Changing a nanobody against the Plexin-B3 IPT/TIG domain

The target was the IPT/TIG domain of human Plexin-B3: ARPYRLKPGHVLDVEGEGLNLGISKEEVRVHIGRGECLVKTLTRTHLYCEPPAHAPQPANGSGLPQFVVQMGNVQLALGPVQYEAE

The starting nanobody, numbered sequentially along the chain, was: EVQLVESGGGLVQPGGSLTLSCAASGSSFSNYALAWYRQAPGKKRELVAGIDIGGGTSYMDSVKGRFTISRDNAKNSVYLQMNSLRAEDTAVYYCAALRLRLTGRAEIDFYWGQGTLVTVSS

Here is the predicted structure of the unmutated complex.
């Protein structure tokens, strides 16, 4: 799949349904490689997070950083992220 | 947008087996990572098993070797085969779908099903 093209300084928007069922914004984590997309808002339909200003290192040491959603002890990688203008 | 409907929950004795199914409606199922979550009364929701778009699987430690996640993109479905069930596996199980969106307002789609109850009791 093509990498998600991230604009630096852009707040990322996760849209869904029931995003806050039994979980708080402090419990959900969003990762971009070794960096964290800091969760700012969690509602029933939206999670907003602030990504790192600069492209993080990939967790695996090479290639593009992966976008990962973590709840509890398990993580789901959703695909690579490429920062624009870097 | 995807809608998710779980089925296959029920009452089962310890040591038994159960297969959960989740049928998705909507387009582009093959572009979603899929997961099973569970929530027992009074506990936090936890990610039990996941399968990414490339077919890679992951499991929480307590279910590894007992549970198997699989997907069938032709049938728009994801499954959880649960073997050697224990009382601690009692929970509402939720199917979830996630993808990076290349267009539109949101960057990620993240949706849950309504849940199916699994009760492991003698």

All structures and binding outcomes here came from computational prediction and were not measured.

The first mutant, Ile108→Lys in CDR3, probably ranked lower than the starting design, which remained the incumbent. Ile108 had rested against the target's Val14, Phe67 and Leu78 and paired its backbone with Glu15. In a shifted pose, lysine only grazed target Glu15 and Glu17, which suggests that its charge did not suit the hydrophobic patch.

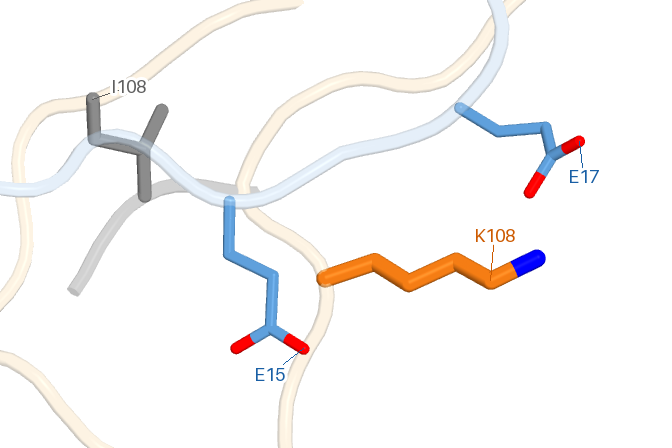
Ile108→Lys near target Glu15 and Glu17, with the old side chain gray, the new one orange and target residues blue. These views use one predicted model apiece and draw its polar contacts as dashes; some don't hold up in repeat predictions, and the text doesn't count them.

Ile53→Tyr in CDR2 was predicted to be tolerated, without a gain, and was not kept. Isoleucine had made no consistent contact, whereas tyrosine hydrogen-bonded to target Gln66 and lay against Gly79. Reaching more of the target was evidently not enough.

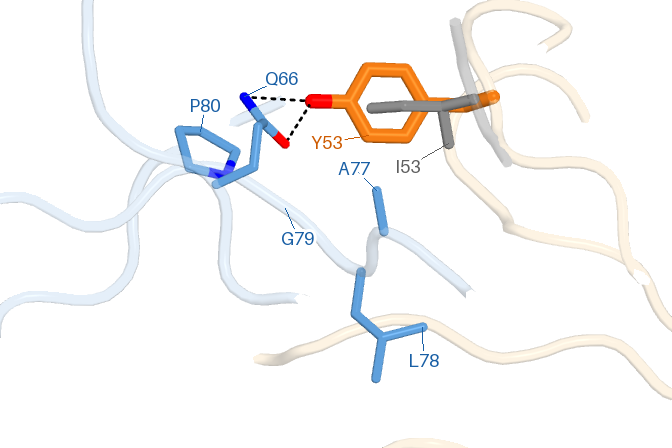
Ile53→Tyr with target Gln66 and Ala77 through Pro80.

Ala33→Met + Leu98→Ser + Leu102→Tyr came out behind in the prediction, and the mutant could not be placed reliably on the target. Ala33 in CDR1 and Leu102 in CDR3 had been marginal contacts, but Leu98 in CDR3 had covered target Leu76 and Leu78. A small polar serine may have given up that packing, although no change was tested alone.

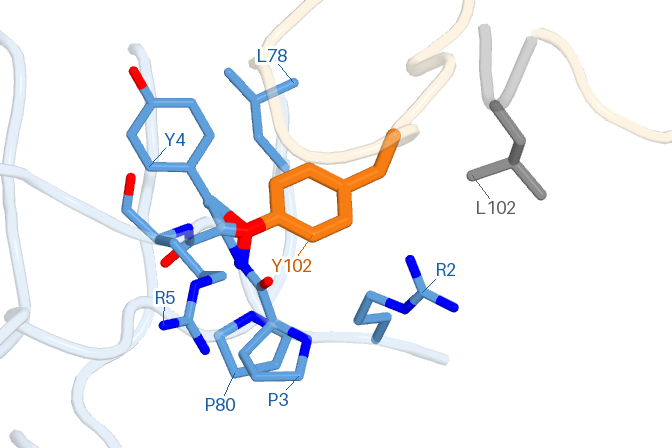
Leu102→Tyr with target Arg2 through Arg5, Leu78 and Pro80.

With Leu100→His in CDR3, predicted binding was weaker. Leucine had sat among the target's Tyr4, Phe67, Leu78 and Gly79. No trustworthy pose emerged for the mutant, but the more polar histidine ring plausibly matched this greasy surface less well.

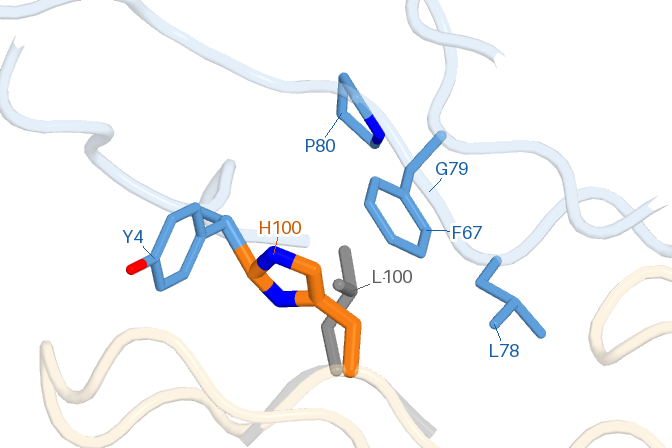
Leu100→His with target Tyr4, Phe67, Leu78 and Gly79.

Ile108→Thr ranked lower than the incumbent, and its binding mode was uncertain. Threonine branches like isoleucine but is smaller and carries a hydroxyl, so it likely could not replace the packing against target Val14, Phe67 and Leu78.

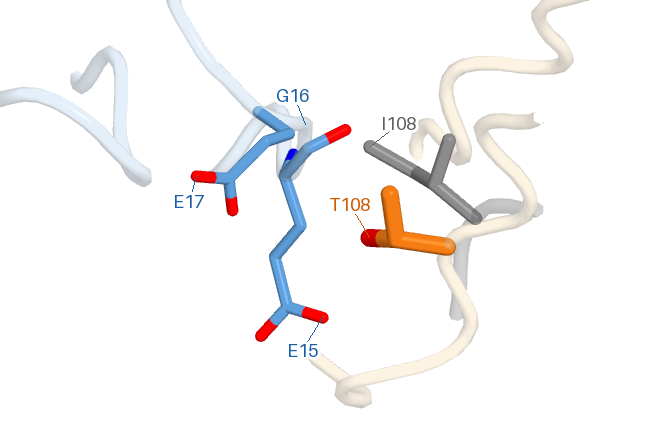
Ile108→Thr with target Glu15, Gly16 and Glu17.

Ala35→Tyr + Glu107→Met + Asp109→Arg was predicted to be damaging. Ala35 in CDR1 and Asp109 in CDR3 had only brushed the target. Glu107 in CDR3 had hydrogen-bonded to target Tyr4, touched Leu12 and paired its backbone with Asp13. Without a dependable structure for the mutant, the loss could not be traced to one change.

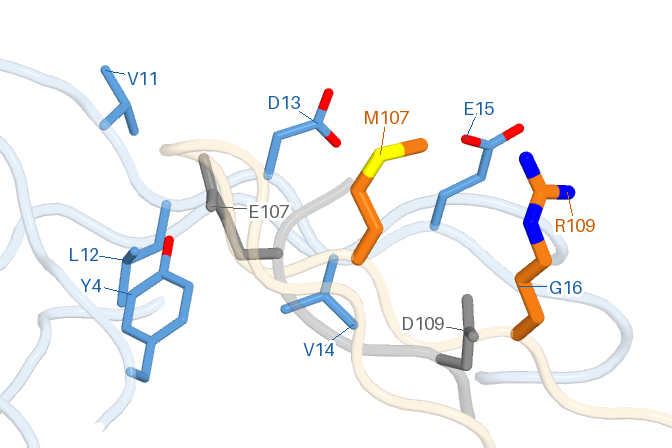
Glu107→Met + Asp109→Arg with target Tyr4 and Val11 through Gly16.

Leu100→Gln + Ala106→His, both in CDR3, gave weaker predicted binding and no well-defined complex. Glutamine put a polar group where leucine had met target Phe67 and Leu78, while histidine added bulk where alanine had touched target Glu15. Either could have been responsible.

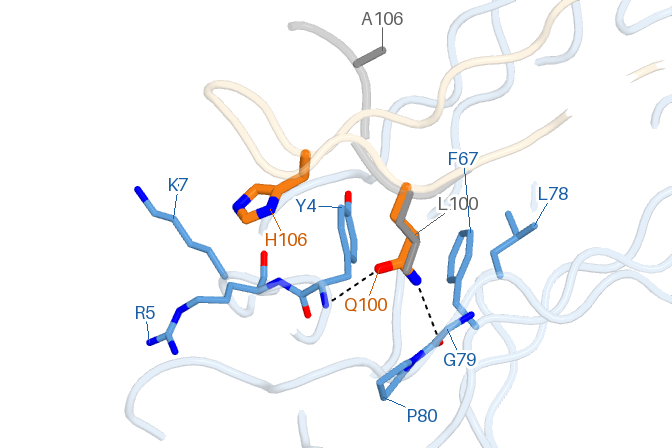
Leu100→Gln + Ala106→His with target residues including Tyr4, Phe67 and Leu78.

Ser28→Thr + Gly56→Ser ranked about level with the starting design, which stayed the incumbent. These positions, in CDR1 and CDR2 respectively, had no lasting contact with the target before or after. Added packing elsewhere, such as binder Ile53 against target Leu78, brought no evident benefit.

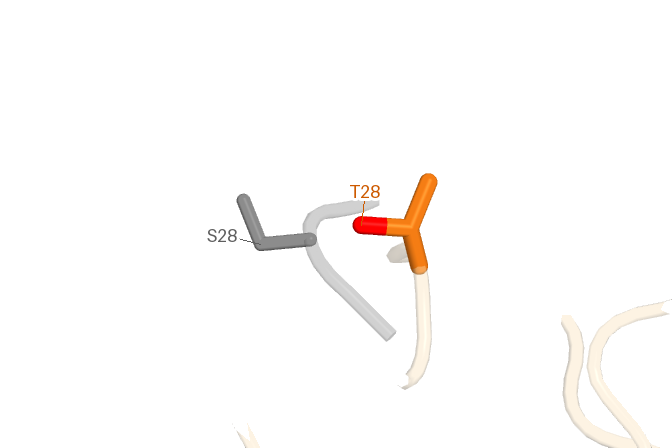
Ser28→Thr, with no target residue close enough to be drawn.

Leu34→Tyr + Glu107→Tyr + Ile108→Phe came out far ahead in the prediction and became the incumbent. Phe108 kept the backbone pairing with target Glu15 and the packing against Val14 and Leu78, and it exchanged Phe67 for Leu19, Ile23 and Val69. Tyr107 gave up the glutamate's contacts and leaned on target Glu15, while Tyr34 in CDR1, like the leucine before it, scarcely reached target Leu76. Framework Tyr37 also gained a hydrogen bond to the backbone of target Gly22.

Broader hydrophobic packing may have helped, as may removing a negative charge near the target's Asp13 and Glu15. Because the changes arrived together, none could be credited alone.

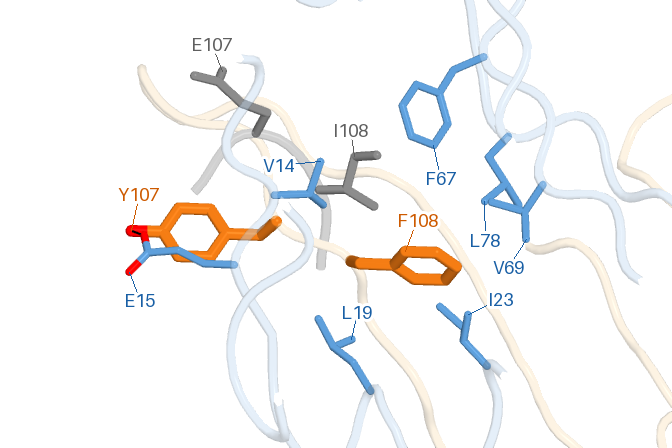
Glu107→Tyr + Ile108→Phe with target Val14, Glu15, Leu19, Ile23, Phe67, Val69 and Leu78.

Ala33→Val + Phe108→Ile ranked lower than this new incumbent. Val33 made fuller contact with target Leu76 and Leu78, but Ile108 fell short of target Ile23 and Val69. Binder Tyr37 lost its hold on target Gly22, and binder Leu98 came off target Leu76. These losses apparently outweighed new hydrogen bonds elsewhere, though either change might have caused the decline.

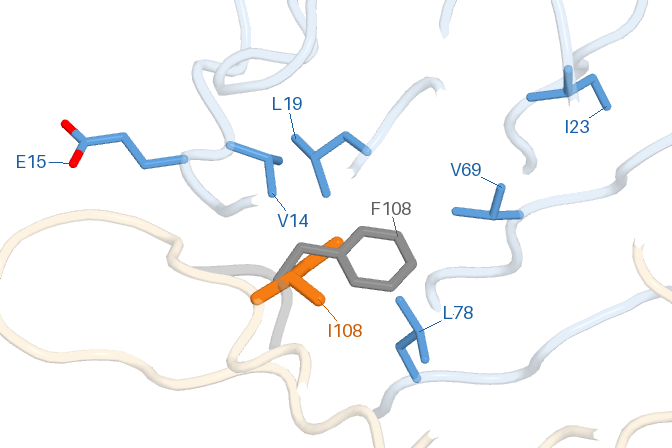
Phe108→Ile with target Val14, Glu15, Leu19, Ile23, Val69 and Leu78.

Leu102→Val in CDR3 ranked slightly higher and was carried forward. Leucine had by then settled against target Arg2, Pro3 and Tyr4, and the shorter valine kept the packing with Pro3 and Tyr4. Binder Leu100 picked up target Val14, but the contacts did not clearly explain the small gain.

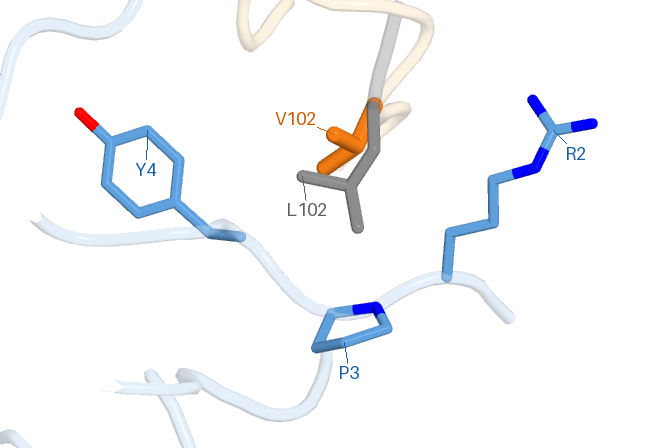
Leu102→Val with target Arg2, Pro3 and Tyr4.

With Ala106→Ile, predicted binding was far weaker. In the incumbent, Ala106 lay against target Tyr4 and Val14 and paired its backbone with Glu15, and isoleucine did the same. The losses appeared in the binder's framework, where Tyr37 parted from target Gly22 and Arg45 from target Leu21. The extra bulk may have altered how this version of CDR3 sat, pulling the framework off the target's helix.

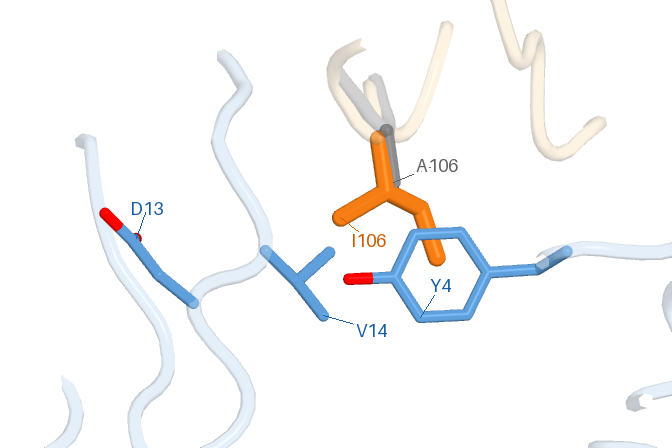
Ala106→Ile with target Tyr4, Asp13 and Val14.

Ala106→Ile + Phe108→Ile was predicted to be highly advantageous and took over as the incumbent. Ile106 met target Tyr4 and Val14, Ile108 met target Val14, Leu19 and Leu78, and both paired their backbones with Glu15. The framework held on to target Leu21 and Gly22, and binder Leu100 traded target Val14 for Gly79.

This mutant differed from the previous one only at position 108, so Ile106 fared much better beside isoleucine than beside phenylalanine. Both positions touched target Val14, and a reasonable inference is that they shared limited space. Alanine with phenylalanine fitted, isoleucine with phenylalanine was crowded, and a pair of isoleucines fitted best. The contacts alone did not account for the size of the gain.

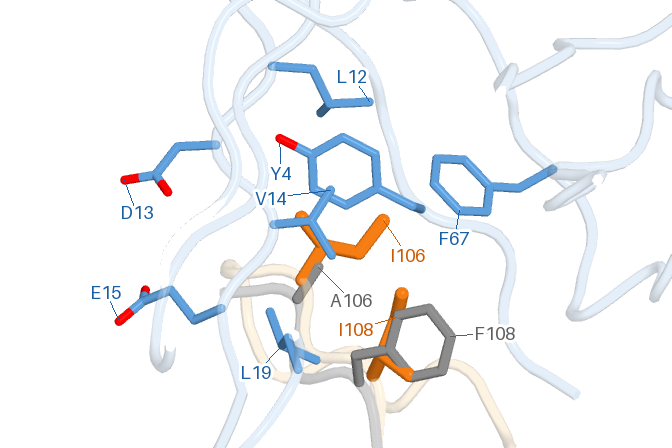
Ala106→Ile + Phe108→Ile with target residues including Tyr4, Val14, Glu15 and Leu19.

Leu100→Trp + Gly104→Gln + Tyr107→His, all in CDR3, left the ranking essentially unchanged and was not adopted. Trp100 preserved the packing with target Phe67, Leu78 and Gly79, reached Tyr4 and hydrogen-bonded to the backbone of Arg2. Gln104 stayed peripheral, and His107 rested on target Glu15 as tyrosine had. Other contacts formed, but binder Ile108 lost target Leu19, so gains and losses may have cancelled.

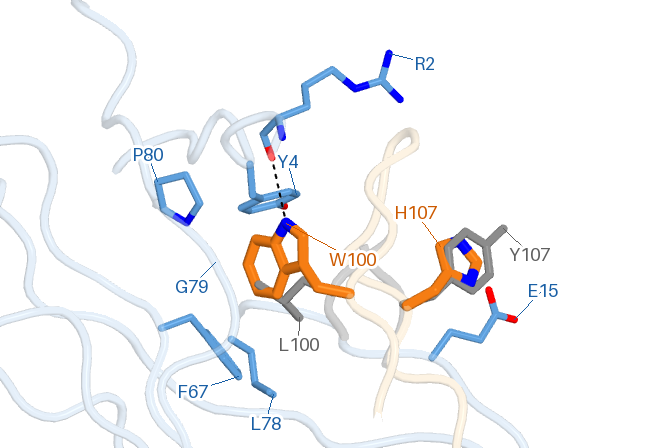
Leu100→Trp + Tyr107→His with target residues including Arg2, Tyr4, Glu15, Phe67 and Leu78.

The best design overall carried Leu34→Tyr + Leu102→Val + Ala106→Ile + Glu107→Tyr, with position 108 back at its original isoleucine. It ranked far higher than the start, and its interface was predicted with confidence.

Its sequence was: EVQLVESGGGLVQPGGSLTLSCAASGSSFSNYAYAWYRQAPGKKRELVAGIDIGGGTSYMDSVKGRFTISRDNAKNSVYLQMNSLRAEDTAVYYCAALRLRVTGRIYIDFYWGQGTLVTVSS

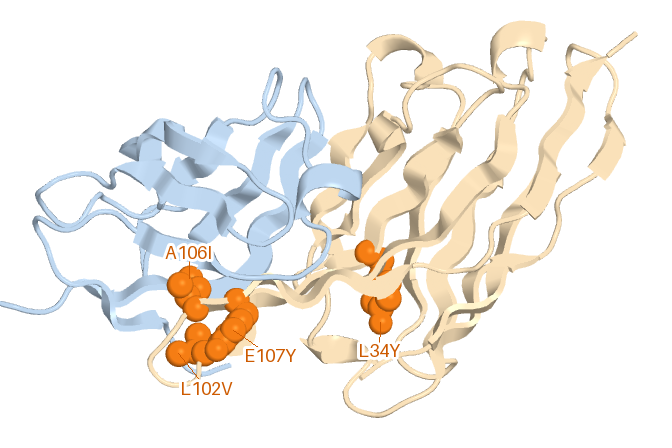
The final complex, with the target pale blue, the binder pale orange and side chains that differ from the start as orange spheres.

For this target, the predictions favored a hydrophobic CDR3 spread over the target's Tyr4, Val14, Leu19, Phe67, Leu76 and Leu78, with the binder's backbone at 106 and 108 paired to target Glu15. Those binder positions did best with nonpolar side chains sized as a pair, ideally isoleucine at both. Position 100 suited a large hydrophobic residue, either leucine or, in one combination, tryptophan. Leucine stayed at 98, and valine had a slight edge at 102. The leading designs had an aromatic ring at 107, though its contribution was never isolated. Around this core, the best design had binder Arg105 in a salt bridge with target Glu15, and binder Tyr37, Arg45, Phe110 and Trp112 against the target's Leu21 to Ile23 stretch.

The predictions disfavored histidine at binder position 100, threonine and probably lysine at 108, and Ile106 alongside Phe108. Combinations that made 98 or 100 polar also fell behind, and extra contact from position 53 in CDR2 offered no predicted advantage.